The target is a DUF3572 domain-containing protein from Rhizobium cremeum.

Target sequence: MKNSNIGVPAEETAVSVLTWLAGEPDMFGRFLALSGTRPDQLRQSIKDPAFLAGMLDFLMAHEPTLLAFCEATGTAPEDVVRASQHYTGPTLGSGEY

Starting minibinder: SPERRERAREAFLEIVDALIEEYESPEPSPRIRGYLVLALTRLIQVRFAAAPESEKREALALVREFRETGDLEILRRIRERVA

Modelled complex:
């Protein structure tokens, strides 16, 4: 069938991570504490590219967590990386040093 | 920890309410209904994990109906079940 992972929008990946993470109460609580985000700030925070980049980095920082997310949602790890790059901002050239 | 879980629950509801606000806005994102379906489905799985299977199935059936119709009354009924 089609390669459904090519061209997946970063926004779709971010929403998938956000909703999955929110369903993991201990892990989500740790992320919110680490980011200094209170629940009542979340509506504004999810509109902030820096917040979303931090969320994706939190997920990627622990490989077993990243793999659990990918298995649970059918998301390719490459889509998570691409979303992180999108919200972090452009990197000129290939960025190899 | 019960306090961390309560904060996470509160935050999850804030996420859902933010998506609902976008859905009801004059110019919602083209994919907003899909995002709402995803969030509501996940929230139901979490909130009804210990509930009778029939109760979970009924809630998910409402989410499916919302996916098909976009009906705000159906959305409201789902939101009430997961409050």
């Amino acid at each position: 069938m089609k390669n459904s992972n090519i061209g997946v929008p970063a926004e779709e990946t971010a929403v998938s991570v956000l909703t999955w993470l929110a369903g993991e109460p201990d892990m989500f609580g740790r992320f919110l504490a680490l980011s200094g985000t209170r629940p009542d700030q979340l509506r504004q925070s999810i509109k902030d590219p820096a917040f979303l980049a931090g969320m994706l980095d939190f997920l990627m920082a622990h490989e077993p967590t990243l793999l659990a997310f990918c298995e649970a949602t059918g998301t390719a790890p490459e889509d998570v990386v691409r979303a992180s790059q999108h919200y972090t901002g452009p990197t000129l050239g290939s960025g190899e040093y | 920890s019960p306090e961390r879980r309560e904060r996470a629950r509160e935050a999850f509801l804030e996420i859902v309410d933010a998506l609902i606000e976008e859905y009801e806005s004059p110019e919602p994102s083209p994919r907003i209904r899909g995002y709402l379906v995803l969030a509501l489905t996940r929230l139901i799985q979490v909130r009804f994990a210990a509930a009778p299977e029939s109760e979970k199935r009924e809630a998910l059936a409402l989410v499916r109906e919302f996916r098909e119709t976009g009906d705000l009354e159906i959305l409201r009924r789902i939101r009430e079940r997961v409050a």

All structures and outcomes here are computed predictions, not laboratory measurements.

## Round 1: position 18

What does A18->G do in the binder's first helix? It ranks far better and becomes the working design. Alanine rests against target R43, whereas glycine only grazes R43 and I46, and binder E14 now reaches target D40. Removing the methyl group may let the helix settle more comfortably.

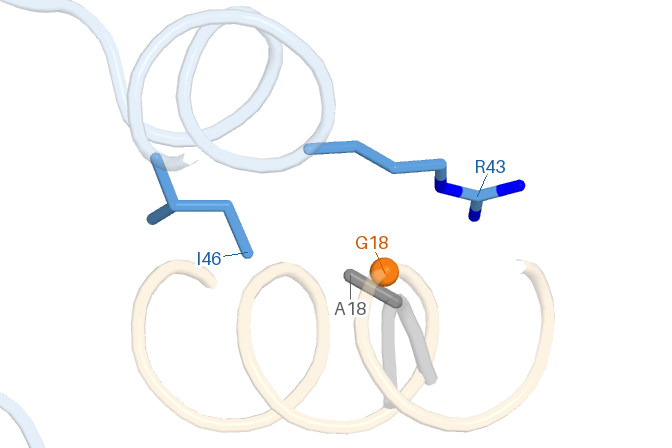
A18->G beside target R43 and I46, with the old side chain gray, the new one orange and target residues blue. In every panel, a dashed line is a polar contact in that particular model; some don't hold up in repeat predictions, and the text doesn't count them.

## Round 2: positions 21 and 39

How does E21->Q + A39->Y fare? The pair ranks worse and is dropped. Binder position 21 loses its salt bridge to target K47. In the second helix, alanine only brushes target T19, while tyrosine meets V15, L18 and I46. The pose changes, perhaps to accommodate the ring.

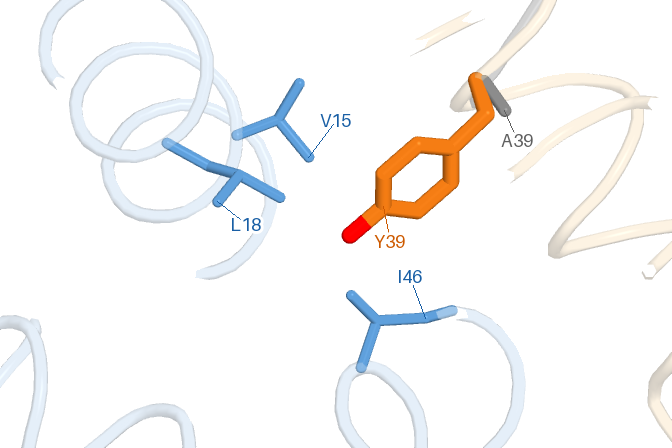
A39->Y with target V15, L18 and I46, the old binder overlaid on the new pose.

## Round 3: positions 35 and 46

What comes of Y35->T + V46->I in the second helix? The design ranks far lower. Binder Y35 lies across target E11, E12 and V15 and forms hydrogen bonds there; the short threonine only skims V15 and T19. Position 46 also loses target G23, so either substitution could be responsible.

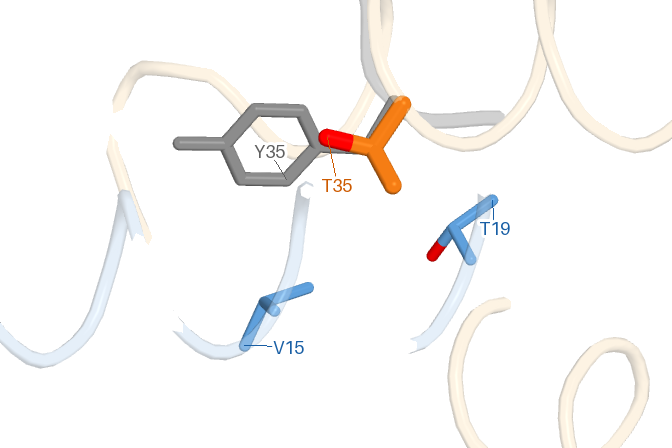
Y35->T with target V15 and T19, the old binder overlaid on the new pose.

## Round 4: position 35

And Y35->M alone? It is predicted to bind worse. Methionine still covers target E11, E12 and V15 but lacks tyrosine's hydrogen bonds, and binder R31 loses its salt bridge to E12. Nonpolar contact alone seems insufficient here.

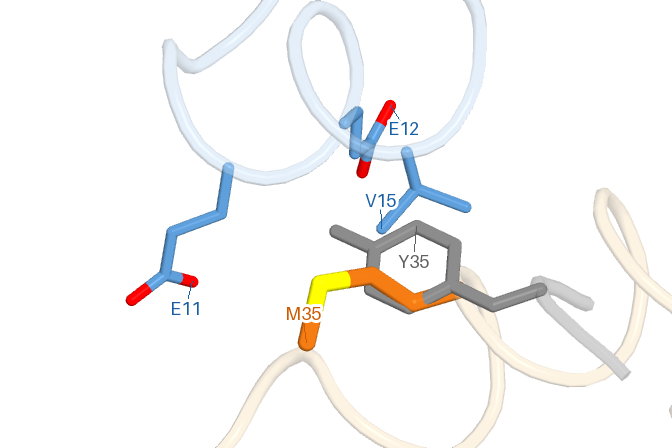
Y35->M with target E11, E12 and V15.

## Round 5: positions 8, 12 and 14

What happens with A8->D + F12->V + E14->R? The calculation strongly disfavors it and cannot place the binder reliably. Originally, binder A8 touches target P25, F12 covers A22 and G23, and E14 pairs with R43. Added charge, a lost ring and a charge reversal are all plausible causes.

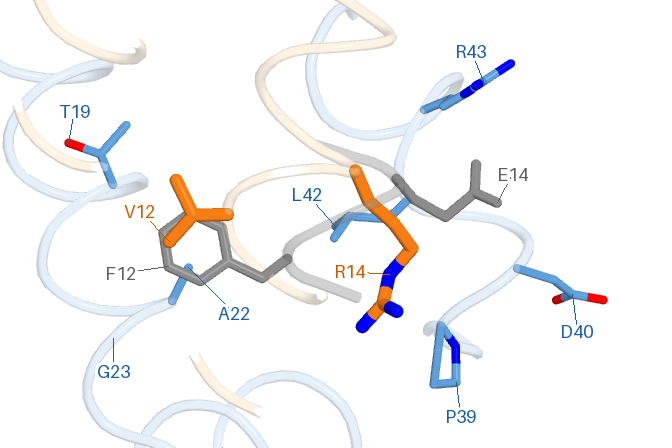
E14->R and F12->V, with target residues including A22, G23, D40 and R43.

## Round 6: positions 15 and 38

How does I15->L + L38->Q compare? It ranks better, and both substitutions enter the working design. Binder L15 keeps target L18 but gives up F28 and L42. In the second helix, Q38 retains leucine's contact with target S16 and T19 and adds a hydrogen bond to S16. An amide plausibly suits these hydroxyl-bearing neighbors, though its effect is not isolated.

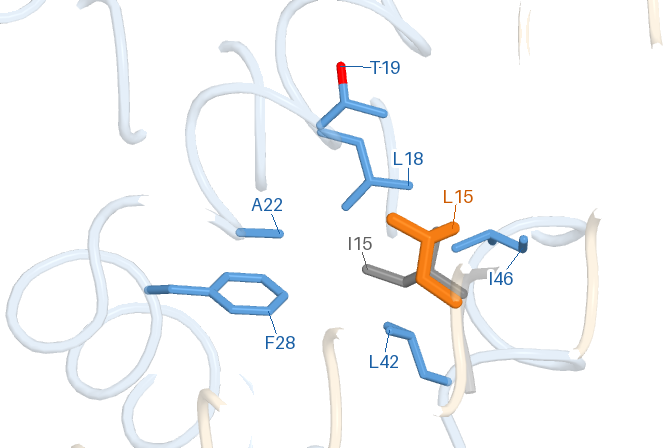
I15->L amid target residues including L18, F28 and L42.

## Round 7: positions 14, 15 and 42

Where does E14->P + L15->N + R42->L land? It ranks far worse, with no dependable pose. The original side chains pair with target R43, touch L18, and bond to E24 and the W20 backbone, respectively. Proline may disrupt the helix, asparagine is polar for its surroundings, and leucine cannot replace arginine's bonds.

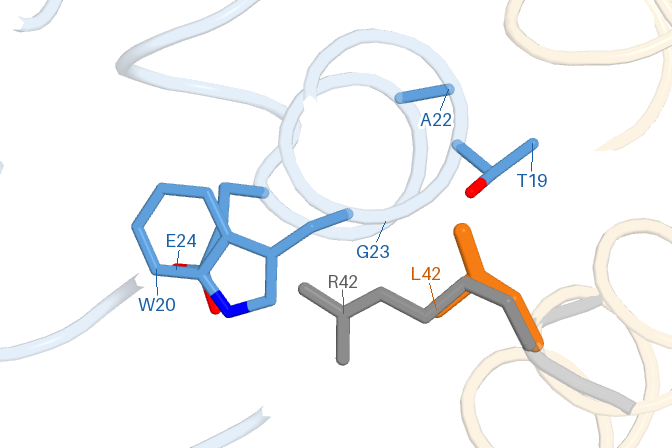
R42->L near target T19, W20, G23 and E24, the variant overlaid on the earlier pose.

## Round 8: positions 15 and 56

Does L15->I + K56->L matter? The ranking is about the same, so the working design stays. Isoleucine regains target F28 and L42, while position 56, in the third helix, has no lasting target contact either way. Leucine and isoleucine both appear acceptable at 15.

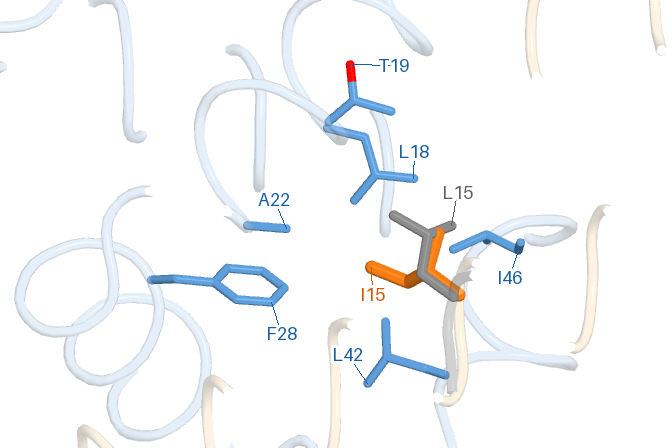
L15->I amid target residues including L18, F28 and L42.

## Round 9: position 11

What about A11->S in the first helix? It is expected to hurt. Alanine touches target F28 and P39, but serine keeps only F28. Its hydroxyl probably suits this nonpolar patch poorly.

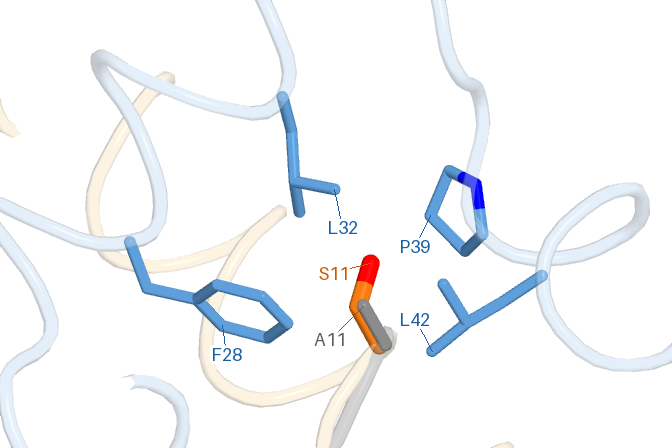
A11->S with target F28, L32, P39 and L42.

## Round 10: position 5

What follows from R5->Q, near the binder's N-terminus? The rank hardly moves, and arginine stays. Glutamine still contacts target P25 and D26 without the salt bridge to D26, suggesting that this charge pair contributes little.

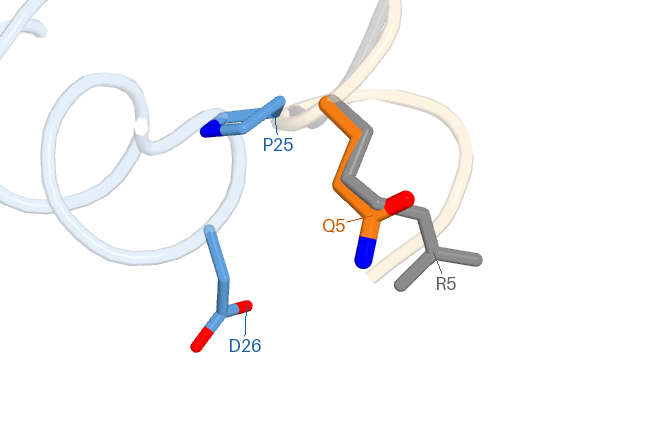
R5->Q with target P25 and D26.

## Round 11: positions 10, 14 and 15

How is E10->R + E14->Q + L15->I judged? It ranks roughly level and is not kept. Binder position 10 leaves target P39, position 14 trades its R43 salt bridge for contact with D40, and I15 adds F28 and L42. Gains and losses may cancel.

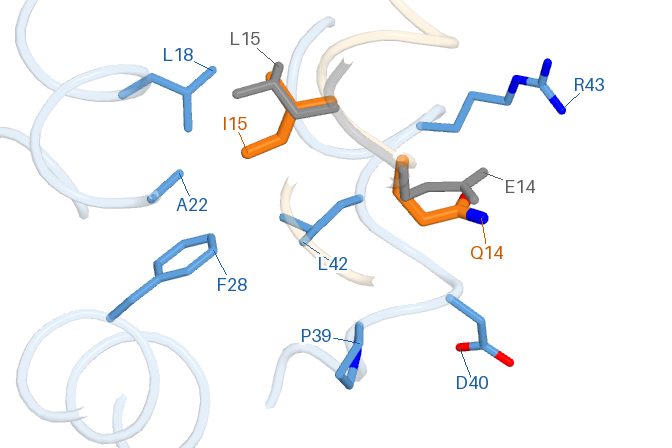
L15->I and E14->Q, with target residues including L18, F28, D40, L42 and R43.

## Round 12: positions 35 and 38

What is the effect of Y35->I + Q38->R? The pair is heavily disfavored by the calculation. Binder I35 holds target V15 but loses E11 and E12. R38 abandons S16 and T19, hydrogen bond included, and merely grazes T73. Both substitutions thin the second helix's contact with the target.

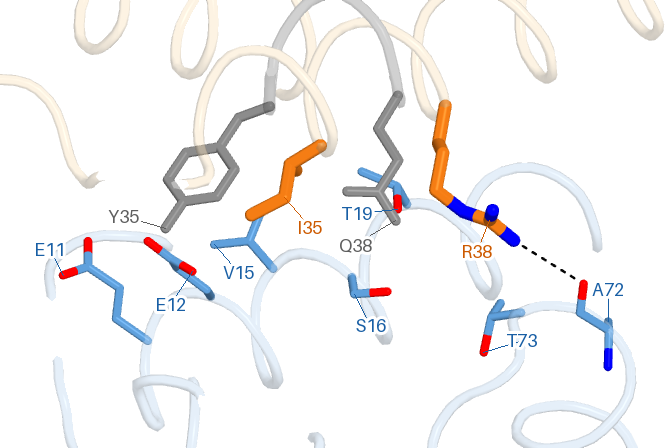
Y35->I and Q38->R, with target residues including E11, E12, V15, S16, T19 and T73.

## Round 13: position 14

What does E14->L do by itself? It leaves the rank essentially unchanged and is set aside. Leucine lies against target P39 and R43 without glutamate's salt bridge, while binder E22 pairs with target K47. A negative charge at 14 appears dispensable.

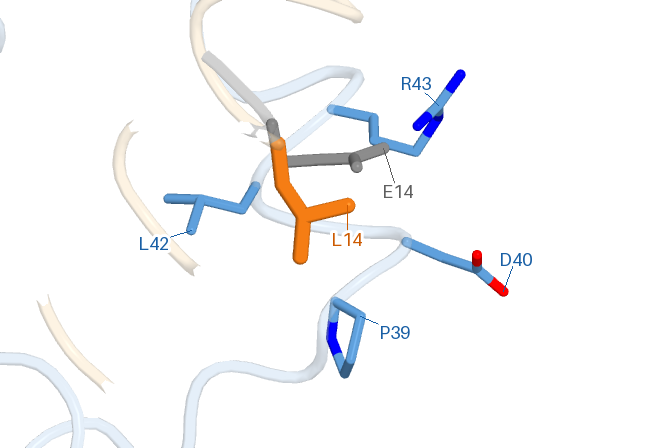
E14->L with target P39, D40, L42 and R43.

## Round 14: positions 14, 31 and 42

How does E14->Y + R31->V + R42->H turn out? It is predicted to bind far worse. Binder Y14 leaves target R43 for P39 and D40, and V31, in the loop, touches E12 without a salt bridge. H42 keeps only G23, losing T19, W20 and E24. Since the charge at 14 seems dispensable, the lost arginines are suspects, although the new tyrosine may also contribute.

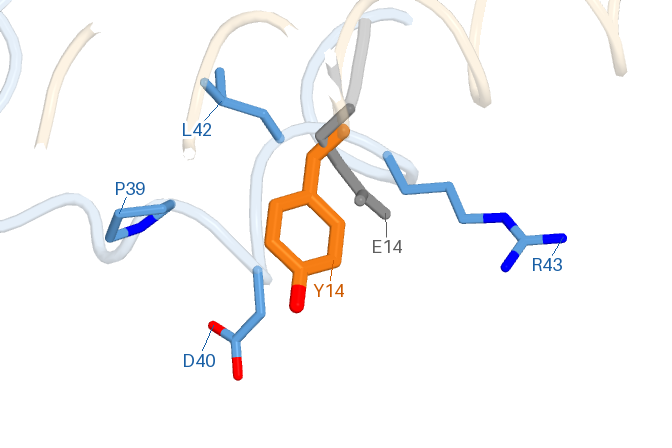
E14->Y with target P39, D40, L42 and R43.

## Round 15: positions 18, 31 and 42

And G18->R + R31->Y + R42->G? The design ranks much lower, and its placement is uncertain. It removes the arginines that pair with target E12 and E24, and puts a bulky positive side chain where glycine sits near target R43. Their separate effects cannot be told apart.

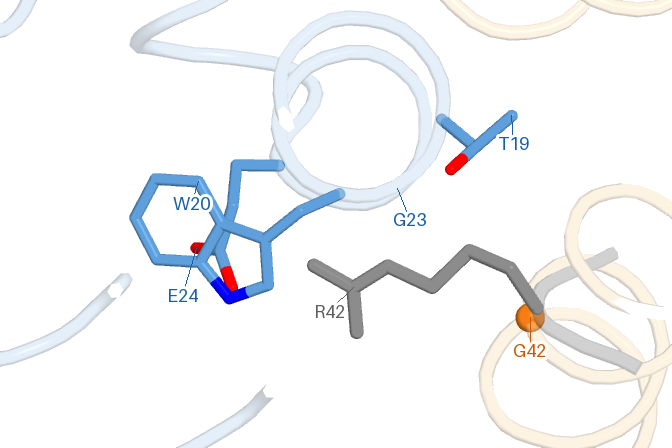
R42->G near target T19, W20, G23 and E24, the variant overlaid on the earlier pose.

## Round 16: positions 14, 15 and 20

What results from E14->Q + L15->I + I20->R? It ranks higher and becomes the working design. Binder Q14 replaces the salt bridge to target R43 with a hydrogen bond to its backbone, and also contacts D40 and L42. I15 adds L42, and binder R7 engages target P25 and D26. Position 20 makes no consistent target contact before or after. The same residues at 14 and 15 gave no gain alongside E10->R, so context seems to matter.

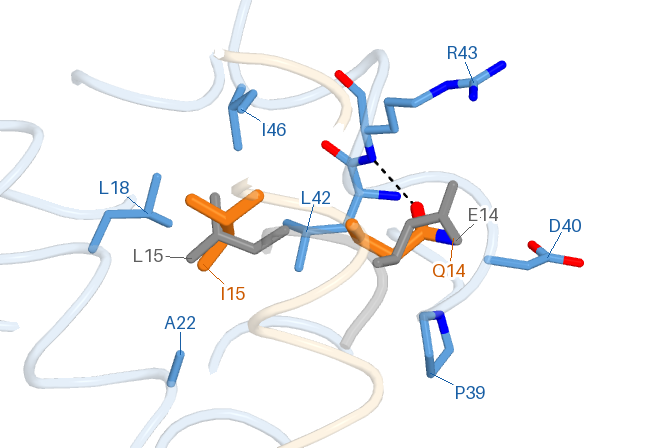
E14->Q and L15->I, with target residues including L18, D40, L42 and R43.

## Round 17: position 35

How does Y35->I fare on its own? It ranks far worse. Isoleucine touches target E11 and V15 but loses E12 and the hydrogen bond to its backbone; binder R7, S29 and R42 also lose hydrogen bonds. As with methionine and threonine, the replacement apparently cannot match tyrosine's combination of reach and polar bonding.

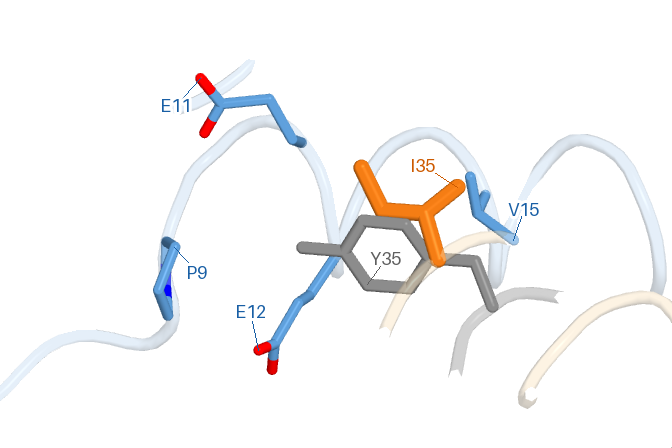
Y35->I with target P9, E11, E12 and V15.

## Round 18: positions 7, 15 and 29

What does R7->E + I15->L + S29->D bring? The calculation disfavors it by a wide margin. Binder position 7 loses target P25 and D26 and shifts to P39. In the loop, D29 replaces a hydrogen bond to target E11 with like-charge proximity. L15 swaps target L42 for I46, but leucine was tolerated earlier, so the new acids are likelier causes.

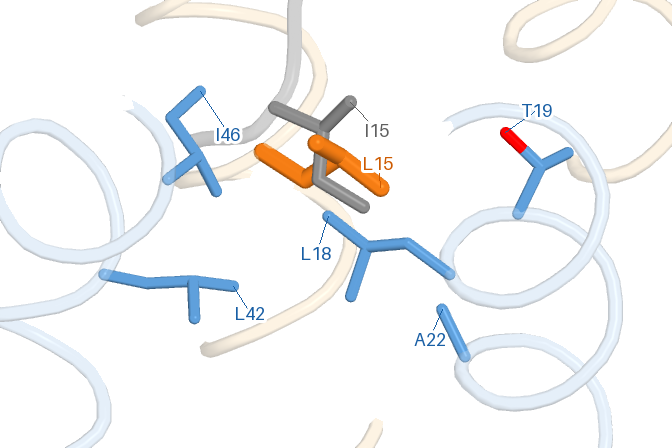
I15->L amid target residues including L18, L42 and I46.

## What this target wants

The best design overall comes from round 16 and ranks far better than the start. It carries E14->Q, A18->G, I20->R and L38->Q, with position 15 back at isoleucine.

Final sequence: SPERRERAREAFLQIVDGLREEYESPEPSPRIRGYLVQALTRLIQVRFAAAPESEKREALALVREFRETGDLEILRRIRERVA

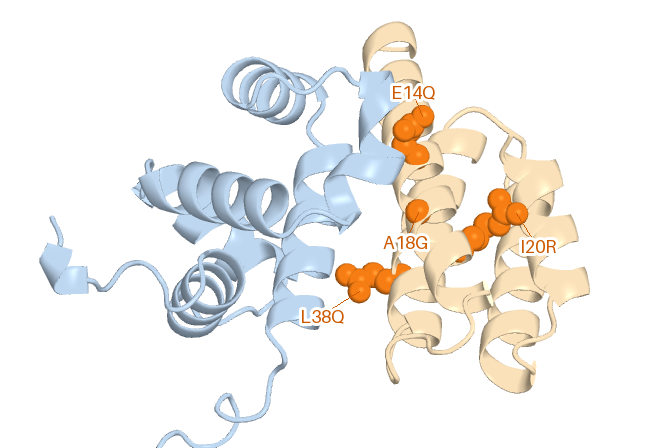
The final complex, target pale blue and binder pale orange, with side chains that differ from the start as orange spheres.

The clearest preferences in the predictions, each tested alone, are binder Y35 across target E11, E12 and V15, glycine at 18 near target R43, and alanine over serine at 11 beside target F28.

The modelled interface also rests on binder F12 against target T19, A22 and G23, and on isoleucine or leucine at 15 against target L18. Glutamine at 14 bonds to the target's R43 backbone, though that position tolerates glutamate and leucine. Glutamine at 38 accompanies a gain but has no steady contact in the final model.

On weaker evidence from combined substitutions, the predictions favor keeping complementary polar partners: binder R7 with target D26, R31 with E12, E21 with R43 and K47, S29 with E11, and R42 with the backbone around T19. They argue against replacing Y35 with a smaller nonaromatic residue, crowding position 18, removing R31 and R42, or placing acids next to the target's E11 and D26.